Researcher: The target is Engulfment and cell motility protein 2-like: MPPPPPPPDIVKVAVEWPGANAQLLEFDQKRPLVSIIKEVCDGWSLPNPEYYTLRYADGAQLYITEQTRGDIKNGTILQLAVSPVGLG

The starting antibody Fv is: VH: QVQLQETGGGLVQPGGSMKISCVTSGFTFSKYKMSWVRQSPGKGLEWVAEIMNKDFSYYTYYAPSVKGRFTVSRDDSQNMVYLQMNNLRAEDTGIYYCAQQRRFGTALEYWGQGTTVTVSS VL: DIVLTQTPLTLPVSPGQRATISCRASQSLVEIGINLLNWYQQKPGQPPKLLVHAASNLASGVPARFSGSGSGTDFTLTIHPVEPEDFATYYCQQNWEYPWTFGGGTKLEIK

In silico complex, binder last:
Amino acid sequence: MPPPPPPPDIVKVAVEWPGANAQLLEFDQKRPLVSIIKEVCDGWSLPNPEYYTLRYADGAQLYITEQTRGDIKNGTILQLAVSPVGLG
Amino acid sequence: QVQLQETGGGLVQPGGSMKISCVTSGFTFSKYKMSWVRQSPGKGLEWVAEIMNKDFSYYTYYAPSVKGRFTVSRDDSQNMVYLQMNNLRAEDTGIYYCAQQRRFGTALEYWGQGTTVTVSS
Amino acid sequence: DIVLTQTPLTLPVSPGQRATISCRASQSLVEIGINLLNWYQQKPGQPPKLLVHAASNLASGVPARFSGSGSGTDFTLTIHPVEPEDFATYYCQQNWEYPWTFGGGTKLEIK
């Protein structure tokens, strides 16, 4: 018997980071992307969440934005990645 | 230092009610889901209830053996988790632990020392 | 409900040897490629202590002599070498579906 469904705005994903085992993360997609990224960074003890972003793990590896965070579906595999913006 | 401490256990008659509490410190309580787990003398462990944190609208889940009789709640301003137990039965006797769920996954990372509930006539 | 069957119930070993504890689930525990099976250690008079989460991830502060492995329905906790402080009862637990359930326990005893 499957577990009861999560609340409508909660998604469950696997998140990947190089050199670490993938982790299961639940989050509310209505919260700001920076908050979600901070949670992921906290889980791997990575400081400075502003240096990171999330992207899909598929072949296209599209980056998640504030406009697209609500499109993430249950069962998605995401990757934490160093943000390409603001490289110095 | 993460600390969890249960209080409020004791002796109660069958059919009675009891509320137990868990005070927490050493972590940002409002960011974590919490669970109650009990352990019967001579038996193993049984998960009882879960309360999610604010980000998940404080949703609750219960084991079938306690659903309708037990209510889990929390007070984020006081870093407290509660378990209201009604219509208690002999099989509810045991040590009750509160536990902090991991941010990644749902494993129970930190546990309190437990409080003993004895349901006996 | 998902039943977790642990074997053996009691495992006598000598310090320095390898201990292997099994947990079999009544159905697959995989979600999004992640095995939702955890291991706990419990000593008398103490609460359980998380050792392994998601089948193979050691919890913070857990010595490297502990390892978890397995996938789907069959999981193993290995202790090598066994140290005197490792004599305790070990439980597996699943988070694949509510209600979360625990195995019946394996007591690691000094031989």

Modeller: All structures and binding changes here are a computational model's predictions, not observations.

Researcher: Numbering runs sequentially along each chain, with H: for heavy, L: for light and no prefix for the target. What does L:I32H + L:E97W do?

Modeller: It is predicted to weaken binding greatly. L:I32, in CDR-L1, nestles against K12, V13, A14, G75 and I77, while L:E97, in CDR-L3, has no lasting contact. Polar histidine may suit that largely nonpolar patch poorly, but the variant cannot be placed reliably, and neither substitution is isolated.

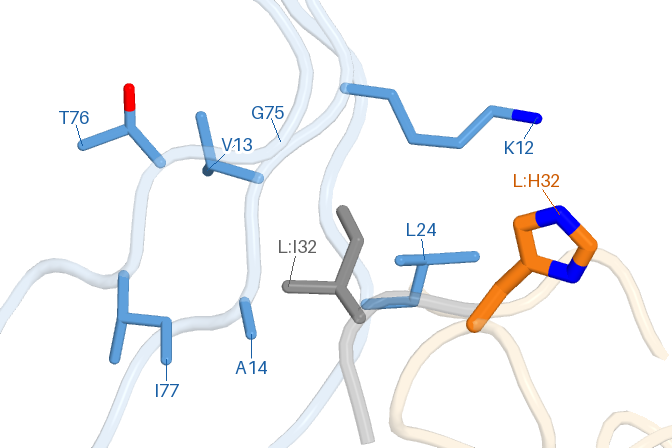
L:I32H overlaid on the earlier pose, with the old side chain gray, the new one orange and target residues including K12, A14 and I77 blue. Throughout, dashed lines are the polar contacts of just the one model drawn; the text goes by what most predictions agree on, which may be fewer bonds.

Researcher: And L:E31W + L:E97I?

Modeller: This too is expected to hurt badly. L:E31, in CDR-L1, forms a salt bridge with K12 that tryptophan cannot make. That loss or the added bulk could matter, though the pose is uncertain and L:E97I may contribute.

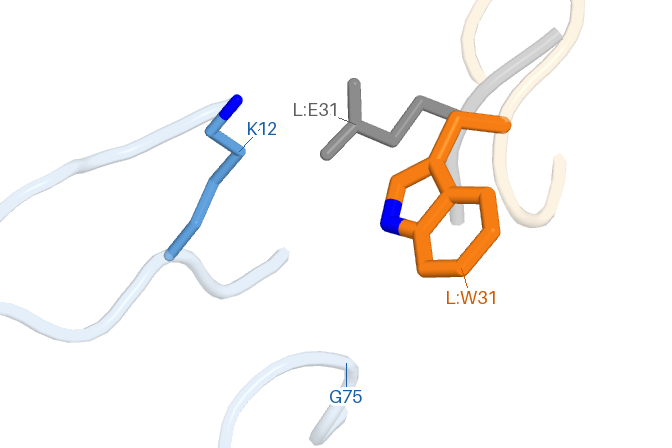
L:E31W overlaid on the earlier pose, beside K12 and G75.

Researcher: What about H:M52L + L:I32Y?

Modeller: The pair is predicted to weaken binding. H:M52, in CDR-H2, has no stable contact to lose, while tyrosine may be too large for the patch under L:I32. Without a dependable pose, that remains a guess.

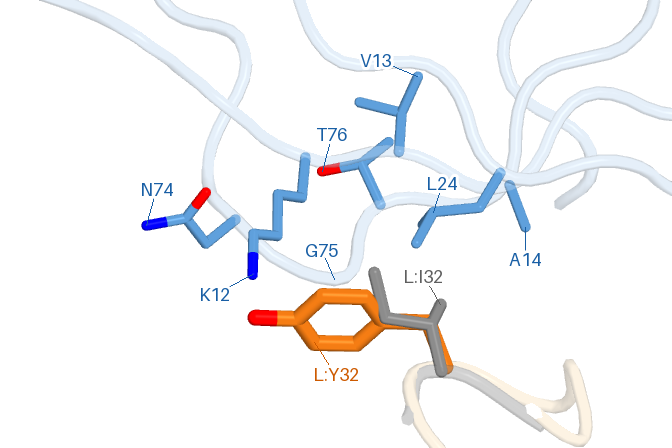
L:I32Y near K12, V13, A14 and G75.

Researcher: How does H:R102T + H:F104S fare in CDR-H3?

Modeller: It is expected to hurt severely. H:R102 only grazes Q23, but H:F104 lies between strand residues Q23 and L25 and helix residues V40, G43 and W44. Small, polar serine probably leaves that hydrophobic space unfilled, although this double variant has no trustworthy pose.

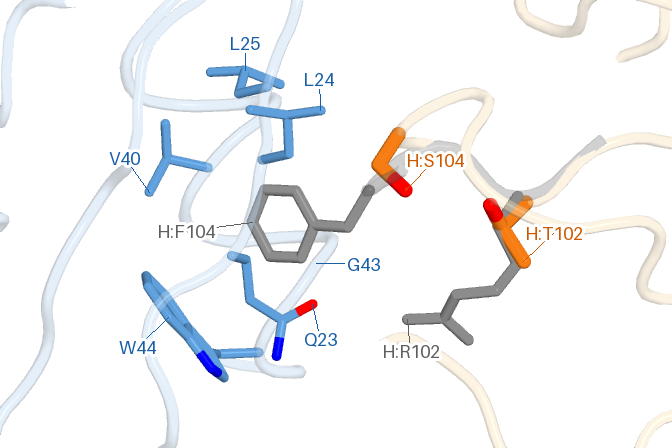
H:R102T + H:F104S overlaid on the earlier pose, near Q23, L25, V40 and W44.

Researcher: And L:E97Y alone?

Modeller: Predicted binding hardly changes, so the starting design remains the current lead. Neither residue holds on to the target. This tolerance hints that the CDR-L1 substitutions drove the losses in the first two steps, though tyrosine is neither tryptophan nor isoleucine.

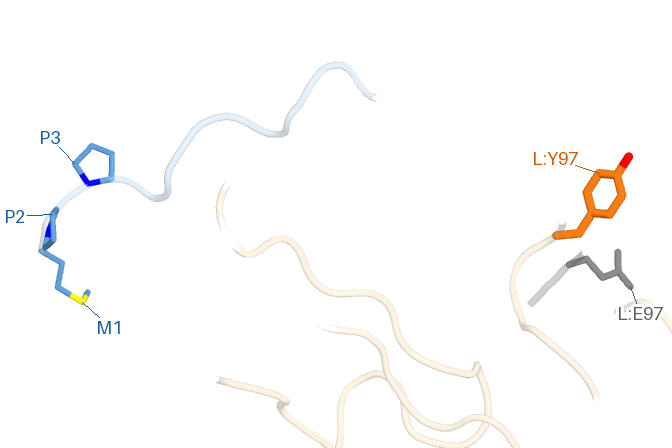
L:E97Y with the target's M1, P2 and P3.

Researcher: What happens with H:G105N?

Modeller: It is predicted to strengthen binding greatly, and becomes the current lead. This CDR-H3 glycine makes a backbone-to-backbone hydrogen bond with L24. Asparagine keeps it and adds hydrogen bonds to Q23 and the L24 backbone. Its amide probably satisfies polar groups along the strand, and the gain comes even though L:E31 loses its salt bridge with K12.

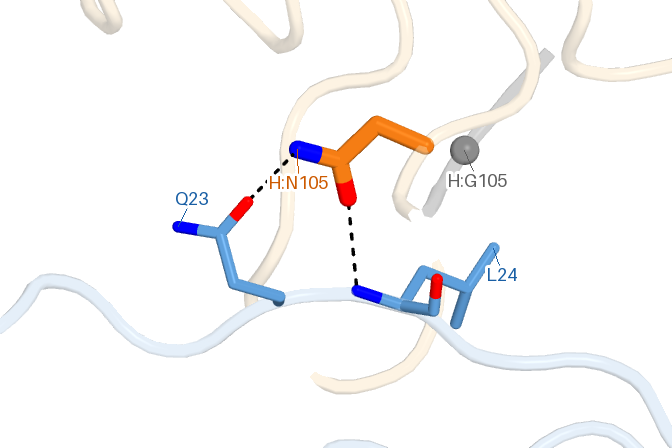
H:G105N beside Q23 and L24.

Researcher: On that background, what of H:F56N + L:Y98R?

Modeller: Together they are expected to help, and both carry forward. In CDR-H2, H:F56 rests on I10, E26 and F27; asparagine lies against F27 and D28, hydrogen bonding to R31 and the D28 backbone. In CDR-L3, arginine replaces an unengaged tyrosine and forms a salt bridge with E26, while H:K33 shifts from that charge to the E26 backbone. Both plausibly suit this charged surface, but this step cannot divide the credit.

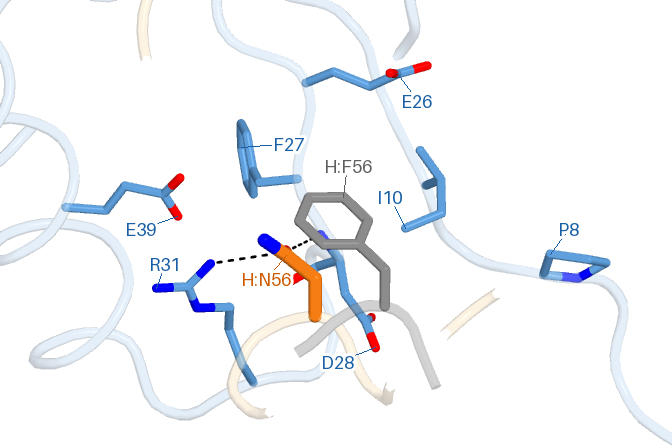
H:F56N among I10, E26, F27, D28 and R31.

Researcher: What does L:I34L + L:R98G do?

Modeller: It is predicted to weaken binding. In CDR-L1, leucine keeps the isoleucine's contacts with A22, Q23 and L24 and adds A14. Glycine gives up the salt bridge to E26, which seems the likelier cause.

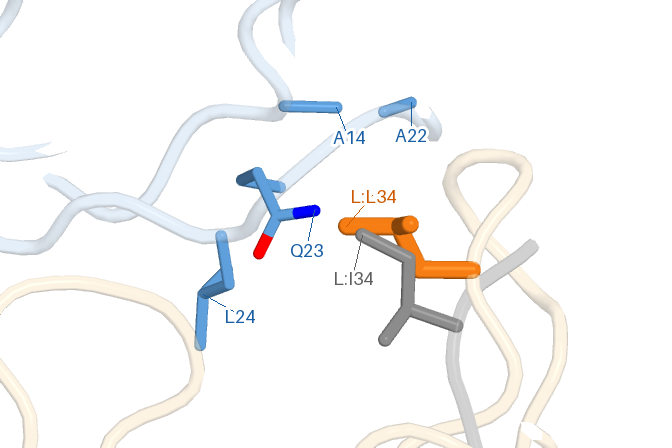
L:I34L against A14, A22, Q23 and L24.

Researcher: And H:N56S?

Modeller: That substitution is expected to hurt. Serine merely brushes D28, losing the packing on F27 and the hydrogen bonds to D28 and R31. Neighbouring H:S57 also loses its bond to D28. Serine is polar but apparently too short to replace the amide.

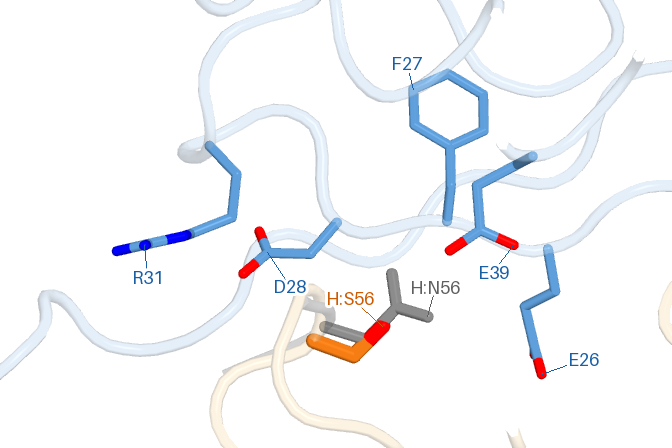
H:N56S near F27, D28 and R31.

Researcher: What about H:D55W, next door?

Modeller: Binding is predicted to stay level. Aspartate touches R31, and tryptophan extends that contact to S35 and E39 on the helix. Covering such polar residues with a large ring seems to bring no net benefit.

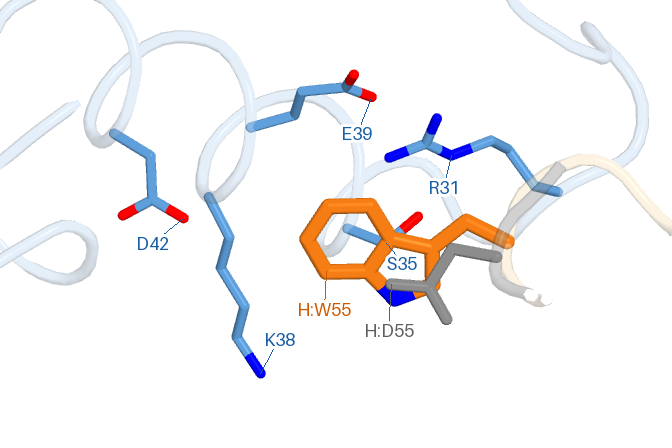
H:D55W near R31, S35 and E39.

Researcher: And H:Y59T, also in CDR-H2?

Modeller: No real change is expected. Tyrosine leans on P8 and I10, whereas threonine reaches only I10, suggesting that the P8 contact contributes little.

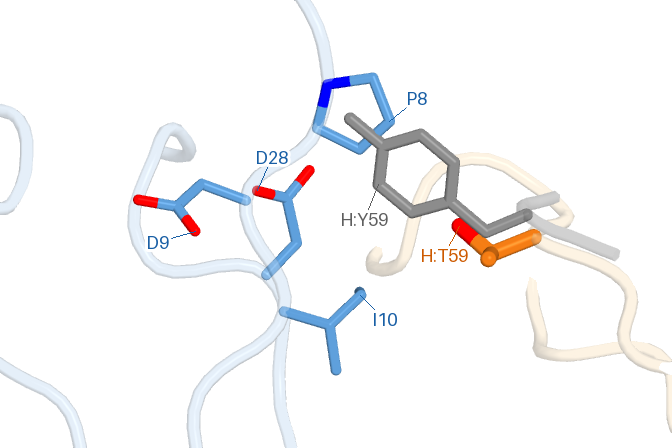
H:Y59T beside P8 and I10.

Researcher: How does H:M52R + H:F104L compare?

Modeller: This step is predicted to weaken binding. Arginine trades methionine's packing on I10 and E26 for a salt bridge with E26, which L:R98 already engages. Leucine retains most of the phenylalanine's contacts but loses V40, and H:N56 lets go of F27 and the D28 backbone. A less well filled pocket, a disturbed CDR-H2 or both could be responsible.

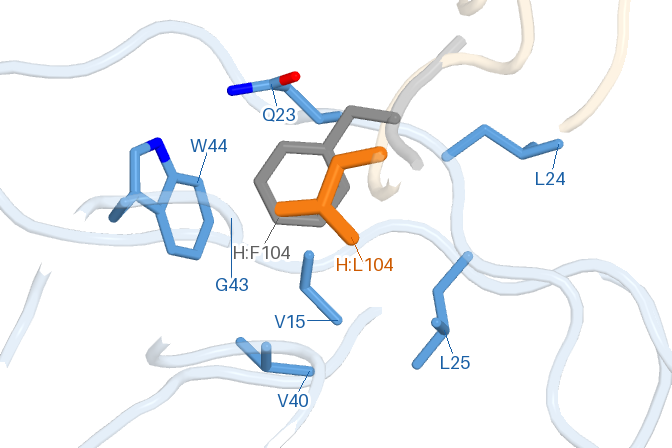
H:F104L among V15, L25, V40 and W44.

Researcher: What does H:R103I do?

Modeller: It is predicted to strengthen binding, and joins the current lead. This CDR-H3 arginine lies against E39 and D42, forming a salt bridge with E39. Isoleucine sits on D42 and G43 instead, while H:N56 gains a hydrogen bond to E39 and H:K31 settles against D42. Compact packing on the helix may be worth more than a flexible charge pair.

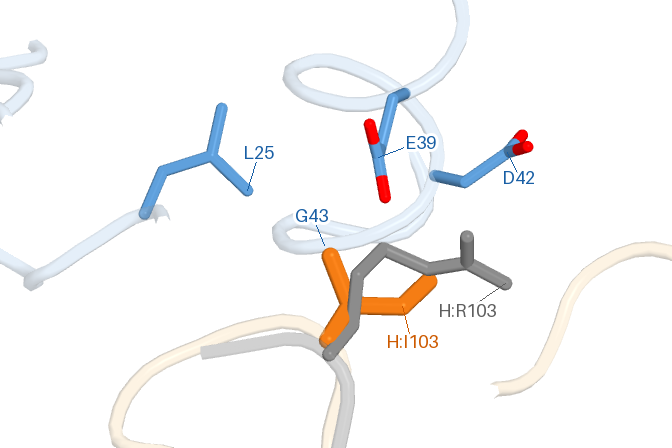
H:R103I near E39, D42 and G43.

Researcher: And H:K33H in CDR-H1?

Modeller: It is expected neither to help nor to hurt. Lysine's hydrogen bond to the E26 backbone goes, and histidine only skims E26 and E39. A new bond from H:N53 to E39 may compensate.

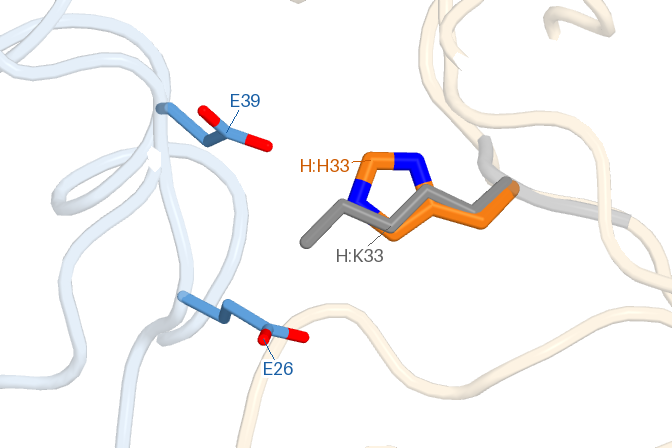
H:K33H with E26 and E39.

Researcher: What about H:S57H in CDR-H2?

Modeller: Predicted binding is much the same. Histidine preserves serine's hydrogen bond to D28 and adds packing there, but H:N56 loses its bond to E39, perhaps cancelling any gain.

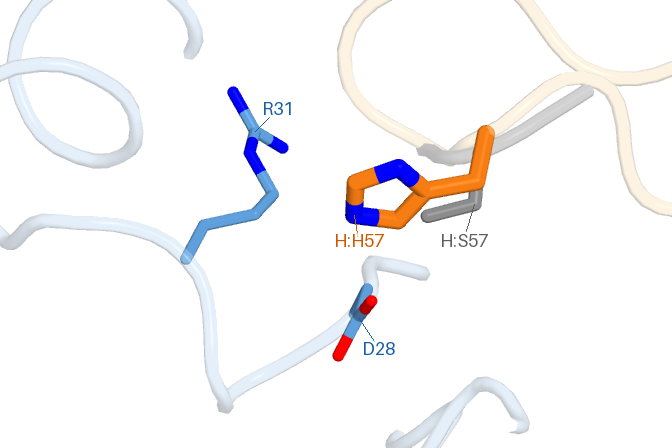
H:S57H beside D28 and R31.

Researcher: How does H:K33N fare?

Modeller: The prediction is essentially unchanged. Asparagine drops the E26 backbone bond and makes no persistent contact, while H:N53 again picks up E39. As with histidine, the lysine appears replaceable.

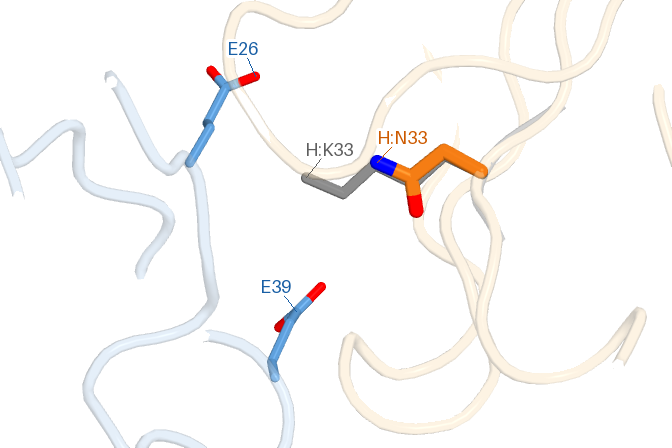
H:K33N with E26 and E39.

Researcher: And H:Y59T, now with H:I103 present?

Modeller: It is expected to make little difference. Tyrosine's contact with P8 gives way to threonine's with I10, so the ring seems optional in both backgrounds. The current lead stands.

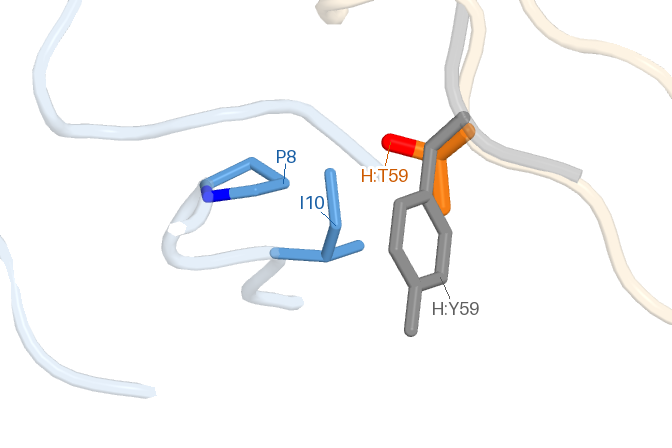
H:Y59T near P8 and I10.

Researcher: Which design ranks best overall?

Modeller: The one carrying H:F56N + H:R103I + H:G105N + L:Y98R, which is predicted to bind far more strongly than the start: VH: QVQLQETGGGLVQPGGSMKISCVTSGFTFSKYKMSWVRQSPGKGLEWVAEIMNKDNSYYTYYAPSVKGRFTVSRDDSQNMVYLQMNNLRAEDTGIYYCAQQRIFNTALEYWGQGTTVTVSS VL: DIVLTQTPLTLPVSPGQRATISCRASQSLVEIGINLLNWYQQKPGQPPKLLVHAASNLASGVPARFSGSGSGTDFTLTIHPVEPEDFATYYCQQNWERPWTFGGGTKLEIK

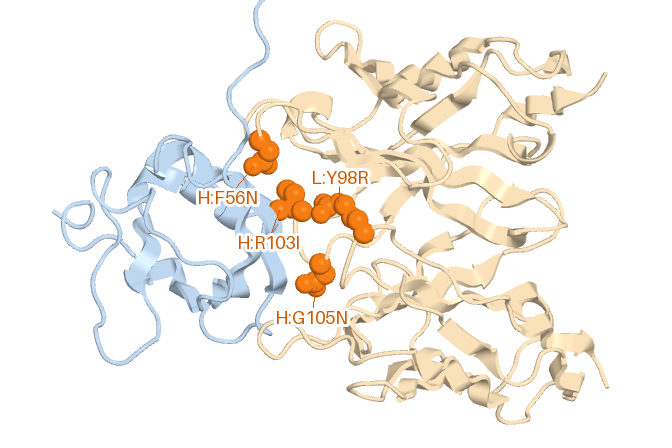
The final complex, with the target pale blue, the binder pale orange and side chains that differ from the start as orange spheres.

Researcher: What does this target want from a binder?

Modeller: The predictions favor hydrophobic packing flanked by well placed amides. The clearest evidence, from single substitutions, supports H:N105 hydrogen bonding to Q23 and L24, H:N56 reaching D28 and R31, and a compact, nonpolar H:I103 on the helix. Glycine, serine and arginine, respectively, do less well there.

Paired substitutions suggest keeping aromatic H:F104 between L25, V40 and W44, aliphatic L:I32 on the patch around A14 and I77, L:E31 beside K12, and positive L:R98 facing E26. With the same caution, they argue against shrinking H:F104, putting rings at L:31 or L:32, or stripping the side chain from L:R98. Positions H:33, H:55, H:57, H:59 and L:97 tolerate the substitutions tried, and extra contact there does not by itself improve predicted binding.